# Redesigning a nanobody against ferrous iron transport protein A

The target was ferrous iron transport protein A from a Calditrichota bacterium.

Target sequence: MKTLNDLKPGEKATICGFADRDADMAYLMELGMMEGTTVTFVKSAPLGDPIEIDVRGYHLSLRRSRARAIQVAG

Starting nanobody, numbered sequentially: EVQLVESGGGLVQAGESLRLSCAASGSILSDKVMGWYRQPPGKQREGVAAIFSDGSLAYAESVKGRFAISKANAKNTVYLQMNSLRPEDTAVYYCKVLQLGRSYWGQGTQVTVSS

A model of the two together, with the target as the first chain:
Amino acid sequence: MKTLNDLKPGEKATICGFADRDADMAYLMELGMMEGTTVTFVKSAPLGDPIEIDVRGYHLSLRRSRARAIQVAG
Amino acid sequence: EVQLVESGGGLVQAGESLRLSCAASGSILSDKVMGWYRQPPGKQREGVAAIFSDGSLAYAESVKGRFAISKANAKNTVYLQMNSLRPEDTAVYYCKVLQLGRSYWGQGTQVTVSS
Repeated sequence: MKTLNDLKPGEKATICGFADRDADMAYLMELGMMEGTTVTFVKSAPLGDPIEIDVRGYHLSLRRSRARAIQVAG
Repeated sequence: EVQLVESGGGLVQAGESLRLSCAASGSILSDKVMGWYRQPPGKQREGVAAIFSDGSLAYAESVKGRFAISKANAKNTVYLQMNSLRPEDTAVYYCKVLQLGRSYWGQGTQVTVSS
């Protein structure tokens, strides 16, 4: 299953699912990270983790472990 | 129940800094998110910054690079460092905790930035 962790700089994708139901994911959904939302991978940190994502007016710095829980299409 | 107490708000000039604090008490779980929202005069409440249990962060694009969220060693207190403040940052700032599908809000602290 393709996830946010699989994107490359500049790549856009559409959220299609979530693997976790913890508080972190619920908060992200409140900020607008829902199924059907387009996200842009901006860059990764020099050591490869965390990754930086733009979504609906928010800038996210996500651990790759969190990014693997966010499923995408496109 | 969860109780949230914000502090650190006030009146400042454009370009200055403020640091907001939020202390959470009560039935606090380790699986929680703490963050800041704000409500500008006459506008809807909007997200500002959040710090997640795994160290992930979120910032509104309008505050990125100027605001920094962090948490204390005890992990039930969060801070919002607000640098390079602008008049458009004027709002009531609210602390929020999300745990077990429920949101808890503080009473808010007023931040006013004059030019």

All structures and outcomes here were predicted by a model, and none was measured experimentally.

## Design 1

The variant with valine 33 to isoleucine and aspartate 54 to lysine was predicted to be far less able to bind than the starting nanobody. Binder Val33 had packed against target Ala23, Asp24 and Tyr27, while binder Asp54 formed a salt bridge with target Arg66. The variant could not be placed reliably, so crowding at 33 and charge repulsion at 54 were only possible explanations. Neither mutation was kept.

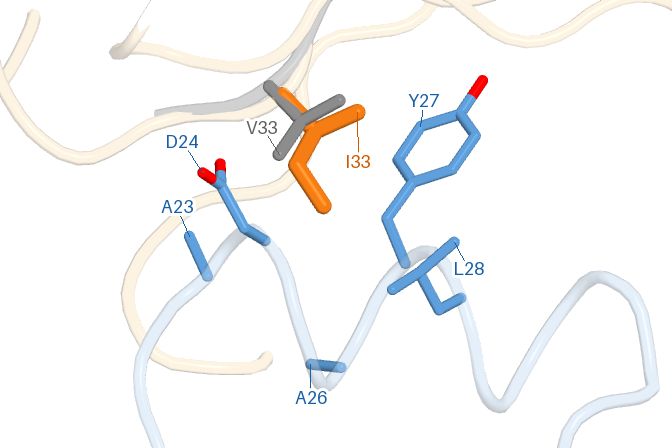
Valine 33 to isoleucine is overlaid on the earlier pose near target Ala23, Asp24 and Tyr27, with the old side chain gray, the new one orange and target residues blue. In every panel, a dashed line is a polar contact in that particular model; the discussion ignores those that don't recur across predictions.

## Design 2

As for leucine 57 to tryptophan and leucine 98 to methionine, the binder ended up with better predicted binding. Binder Leu57 had only paired its backbone with target Ser61. Tryptophan kept that pairing, added hydrogen bonds to Ser61 and lay against the target's strand residues Glu52, His59, Leu60 and Ser61.

Binder Met98 touched target Ala26 and Tyr27, just as leucine had. The broad indole ring was therefore the likelier contributor, though neither mutation was tested alone. Both went into the running best.

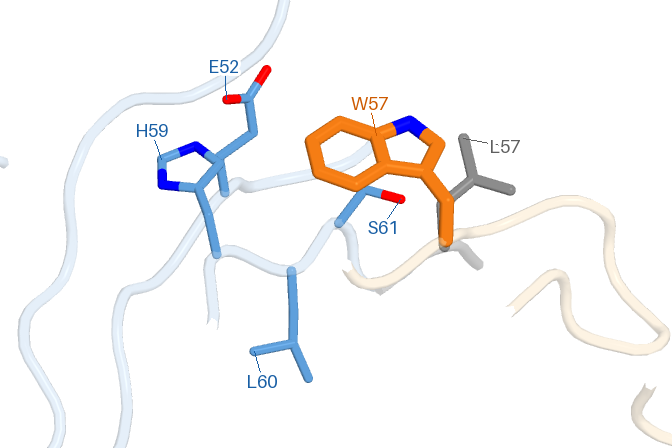
Leucine 57 to tryptophan is shown with target Glu52, His59, Leu60 and Ser61.

## Design 3

In silico, with phenylalanine 52 to methionine and aspartate 54 to valine, affinity improved over the running best. Binder Met52 retained the packing against target Asp24, Tyr27 and Leu28 and also reached Leu62. At binder position 54, valine kept the contacts that aspartate had by then made with target Arg63, while removing a negative charge near target Asp24. A more adaptable fit, less repulsion or both may have helped. Both mutations were carried forward.

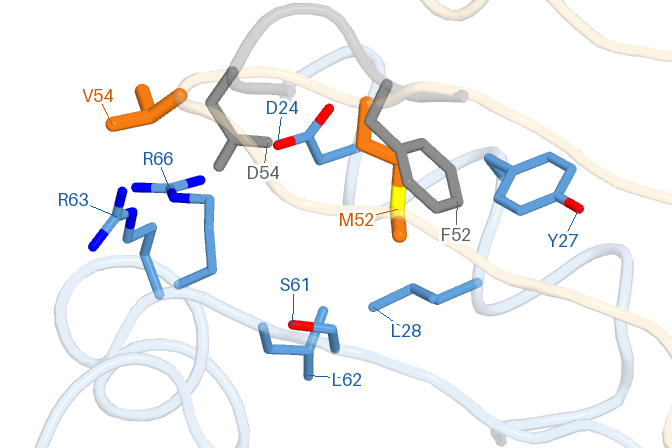
Phenylalanine 52 to methionine and aspartate 54 to valine appear with target Asp24, Tyr27, Leu62 and Arg63.

## Design 4

Here's what serine 53 to threonine and lysine 96 to aspartate did: they sharply lowered predicted affinity. Binder Ser53 had hydrogen-bonded to target Asp24 through both backbone and side chain, and binder Lys96 had formed a salt bridge with target Glu30. No trustworthy complex emerged. An aspartate facing that glutamate could have been repelled, but threonine's extra methyl might also have interfered. The running best stood.

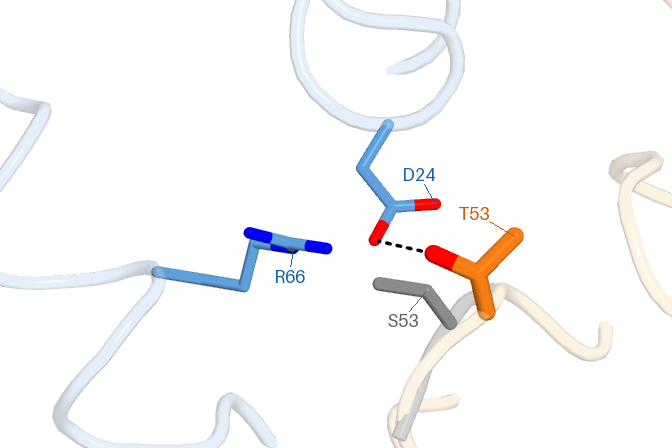
Serine 53 to threonine is shown with target Asp24 and Arg66.

## Design 5

Serine 53 to glutamate with serine 103 to threonine was expected to leave the nanobody less able to bind. Binder Glu53 gained a salt bridge with target Arg66, but gave up serine's hydrogen bonds to target Asp24 and put a like charge beside it, probably a poor trade. Binder Ser103 had only grazed target Glu30, and threonine made no lasting contact. Both mutations were dropped.

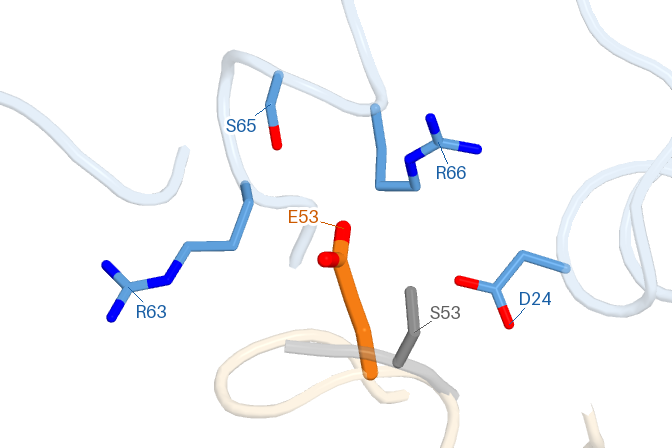
Serine 53 to glutamate appears with target Asp24, Arg63 and Arg66.

## Design 6

As for lysine 32 to tyrosine and lysine 96 to histidine, the binder was predicted to bind about as well as before. Binder position 32 hardly met the target with either side chain. Binder His96 lost the salt bridge to target Glu30 and instead rested against target Tyr27, as did binder Tyr37. The salt bridge thus seemed replaceable, perhaps because new packing compensated. The running best was unchanged.

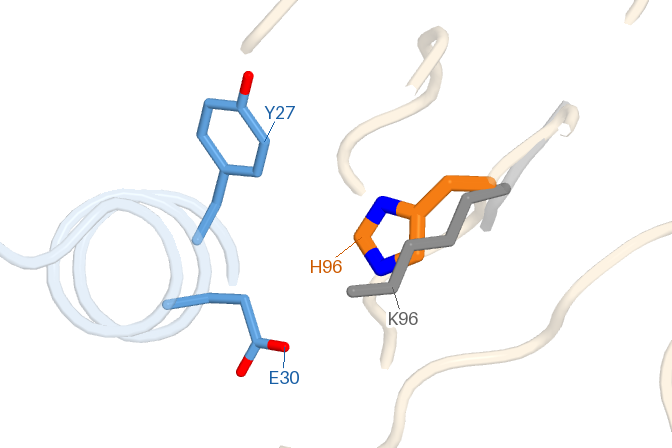
Lysine 96 to histidine is shown with target Tyr27 and Glu30.

## Design 7

With glycine 55 to aspartate, serine 56 to glycine and leucine 100 to arginine, computed affinity improved over the running best. Binder Gly55 had made no stable contact, whereas aspartate formed a salt bridge with target Arg63. Binder Gly56 gave up serine's packing against target Leu62 and its hydrogen bond to the Arg63 backbone.

Nearby, binder Val54 shifted its backbone hydrogen bond from target Arg63 to Asp24, while binder position 100 had no persistent contact before or after. The new charge pair was a plausible cause, possibly helped by glycine's flexibility. All three mutations were carried forward.

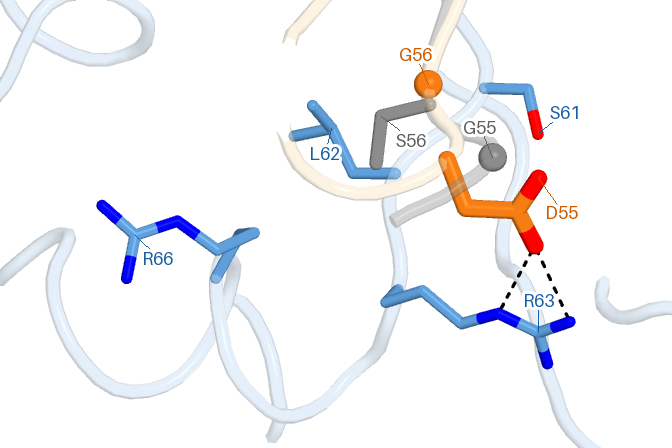
Glycine 55 to aspartate and serine 56 to glycine appear with target Ser61, Leu62 and Arg63.

## Design 8

Here's what aspartate 31 to glutamate, serine 53 to proline and tyrosine 59 to leucine did: they greatly reduced modelled affinity. Binder Glu31 lost aspartate's hydrogen bond to the backbone of target Ala23. Binder Pro53, having neither a hydroxyl nor a backbone NH, touched target Asp24 without hydrogen-bonding to it. Binder Leu59 preserved the backbone pairing with target His59, which made the other two mutations the stronger suspects. None was kept.

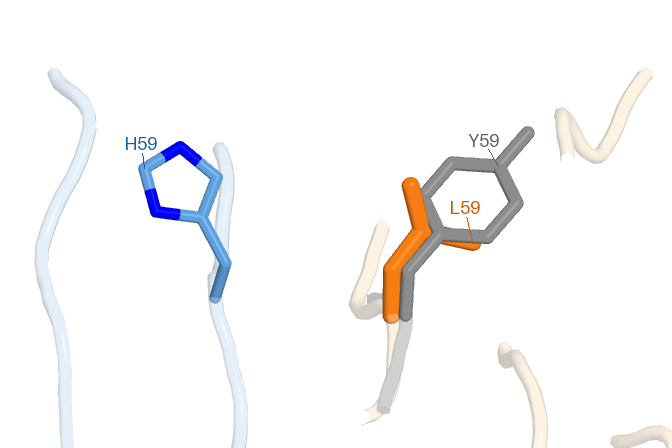
Tyrosine 59 to leucine is shown with target His59.

## Design 9

The variant with valine 54 to serine, aspartate 55 to glutamine and methionine 98 to histidine was predicted to be less able to bind. Binder Ser54 added a hydrogen bond to target Asp24, but neutral Gln55 lost the salt bridge to target Arg63. Binder His98 touched only target Ala23, where methionine had covered Ala26, Tyr27 and Glu30. The losses apparently outweighed the gain, and the running best stood.

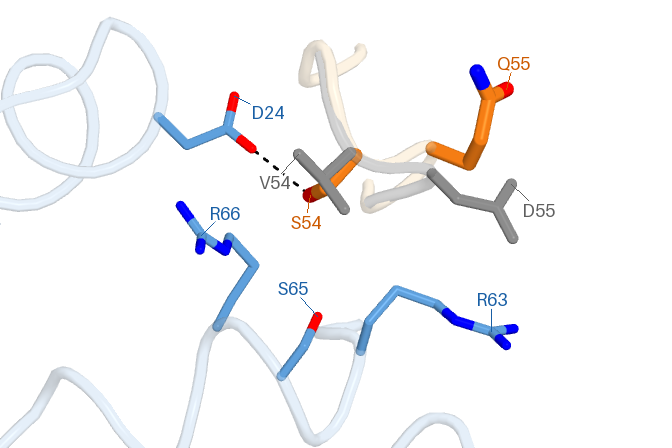
Valine 54 to serine and aspartate 55 to glutamine appear with target Asp24, Arg63 and Arg66.

## Design 10

As for methionine 52 to phenylalanine and methionine 98 to phenylalanine, the binder ended up with weaker predicted binding. Binder Phe52 kept methionine's partners and added target Leu60, so its contacts did not explain the decline. Binder Phe98 reached target Ala23 but lost Tyr27, which binder Ala58 also stopped touching. Rigid rings may have fitted around this helix less well than flexible methionines. Both mutations were discarded.

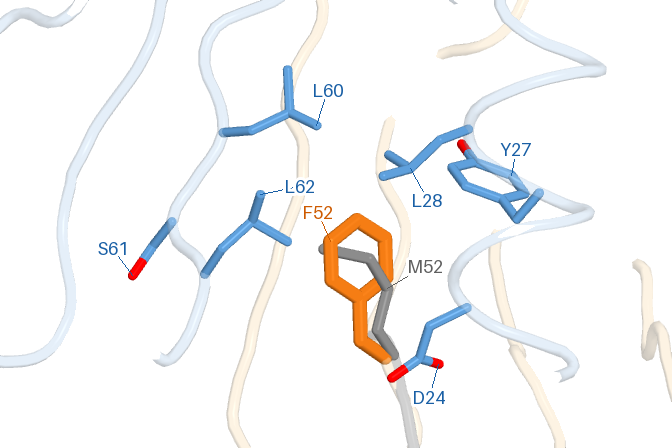
Methionine 52 to phenylalanine is shown with target Asp24, Tyr27, Leu28, Leu60 and Leu62.

## Design 11

In silico, with aspartate 31 to tryptophan, alanine 58 to tyrosine and methionine 98 to histidine, affinity fell far below the running best. Binder Asp31 had hydrogen-bonded to target Ala23, while binder Ala58 and Met98 both lay against target Tyr27. The new rings might have crowded the helix, but without a dependable structure the cause remained open. Nothing was carried forward.

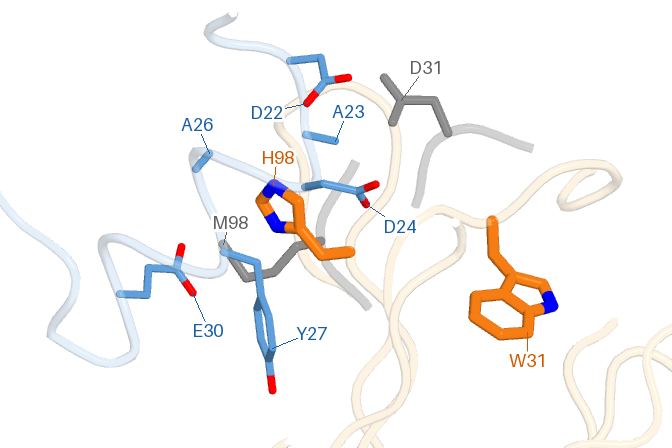
Methionine 98 to histidine and aspartate 31 to tryptophan appear with target Asp22, Ala23, Tyr27 and Glu30.

## Design 12

Here's what serine 53 to lysine and lysine 96 to valine did: they cut predicted affinity severely. They removed the binder hydroxyl that had bonded to target Asp24 and the charge that had paired with target Glu30. The variant's placement was uncertain, but since Design 6 had tolerated losing that salt bridge, its loss alone seemed an insufficient explanation. The running best was retained.

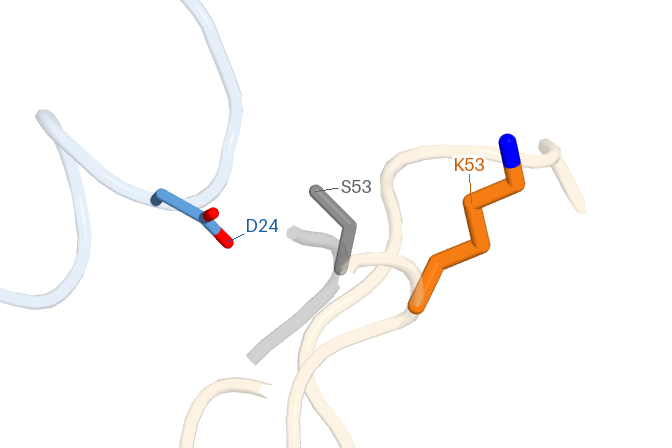
Serine 53 to lysine is overlaid on the earlier pose beside target Asp24.

## Design 13

Valine 33 to leucine with methionine 52 to glutamine was expected to leave the nanobody far less able to bind. Binder Val33 had sat against target Ala23 and Tyr27, and binder Met52 against a largely hydrophobic patch including target Tyr27, Leu28 and Leu62. No convincing binding arrangement was found. A polar amide may have suited that patch poorly, and leucine, like isoleucine earlier, may have been too large. Neither was kept.

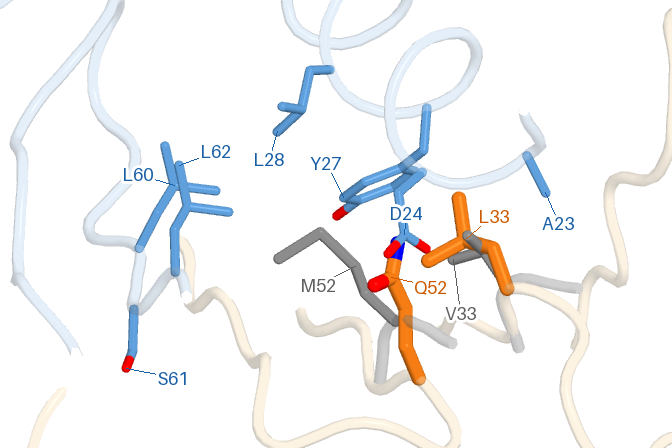
Methionine 52 to glutamine and valine 33 to leucine are overlaid on the earlier pose with target Ala23, Tyr27, Leu28 and Leu62.

## Design 14

As for serine 53 to threonine, valine 54 to proline and alanine 58 to leucine, modelled binding ended up worse. Binder Thr53 kept only the backbone hydrogen bond to target Asp24, and binder Pro54 lost the one valine had made. Binder Leu58 reached target Leu31 and Tyr58 but left Tyr27, while binder Met52 lost target Tyr27 and Leu62. The new packing apparently did not repay these disruptions, and the mutations were dropped.

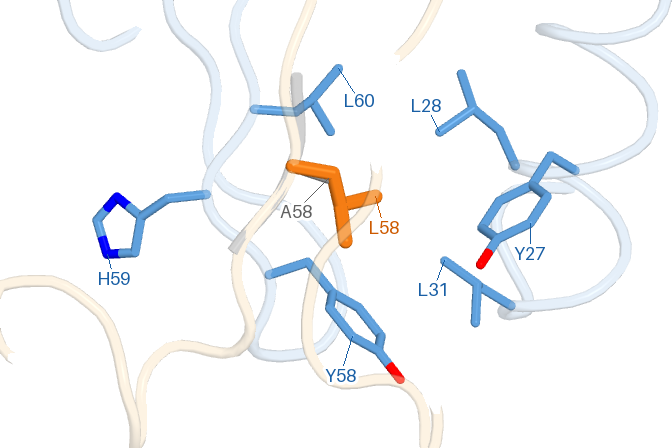
Alanine 58 to leucine is shown with target Tyr27, Leu31, Tyr58 and Leu60.

## Design 15

With valine 54 to lysine and aspartate 55 to tyrosine, computed affinity declined relative to the running best. Binder Lys54 kept the backbone bond to target Asp24 but brought a positive charge close to target Arg66. Binder Tyr55 still touched target Arg63 but could not form a salt bridge. Both changes plausibly worsened the charge match with these arginines, and neither was adopted.

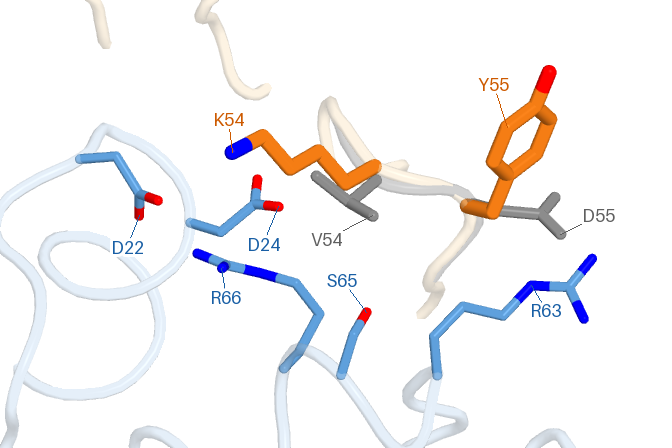
Valine 54 to lysine and aspartate 55 to tyrosine appear with target Asp24, Arg63 and Arg66.

## Design 16

Here's what aspartate 55 to tryptophan, tryptophan 57 to glutamine and alanine 58 to valine did: they lowered predicted affinity. Binder Trp55 touched target Pro50 and Arg63 without the salt bridge. Binder Gln57 kept the backbone pairing with target Ser61 but lost the indole's broad packing. Binder Val58 added contact with target Tyr58, seemingly too little to compensate. These mutations were also dropped.

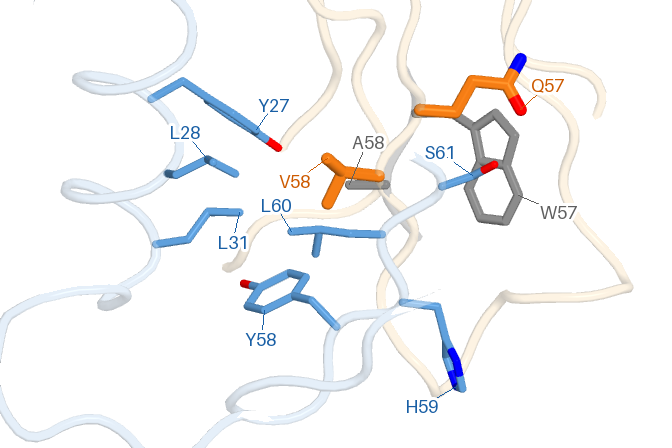
Alanine 58 to valine and tryptophan 57 to glutamine appear with target Tyr27, Tyr58, His59, Leu60 and Ser61.

## What this target wants from a binder

Design 7 was the overall best, with far better predicted binding than the start. It carried the new residues Met52, Val54, Asp55, Gly56, Trp57, Met98 and Arg100.

Final sequence: EVQLVESGGGLVQAGESLRLSCAASGSILSDKVMGWYRQPPGKQREGVAAIMSVDGWAYAESVKGRFAISKANAKNTVYLQMNSLRPEDTAVYYCKVMQRGRSYWGQGTQVTVSS

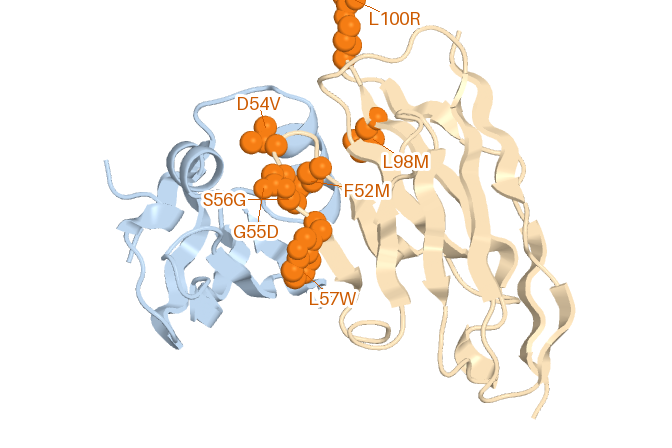
The final complex is shown with the target pale blue, the binder pale orange and side chains that differ from the start as orange spheres.

The predictions favored an interface carried mainly by CDR2. Binder Trp57, Tyr59 and framework Glu61 paired backbones with target Ser61, His59 and Gly57, with the large aromatic at binder position 57 covering the strand. Around target Tyr27, they favored compact binder residues (Val33, Ala58) and flexible hydrophobic ones (Met52, Met98).

For polar contacts, the preferred binder had serine at 53 to hydrogen-bond with target Asp24, an uncharged residue at 54 between target Asp24 and Arg66, and aspartate at 55 facing target Arg63. Binder Lys96 paired with target Glu30, although histidine appeared tolerable.

The predictions disfavored designs that replaced binder Ser53 or Asp55, enlarged positions 33 or 58, or put glutamine at 52, lysine at 54, aspartate at 96 or a ring at 98. Because mutations always came in groups, each single-position preference remained an inference.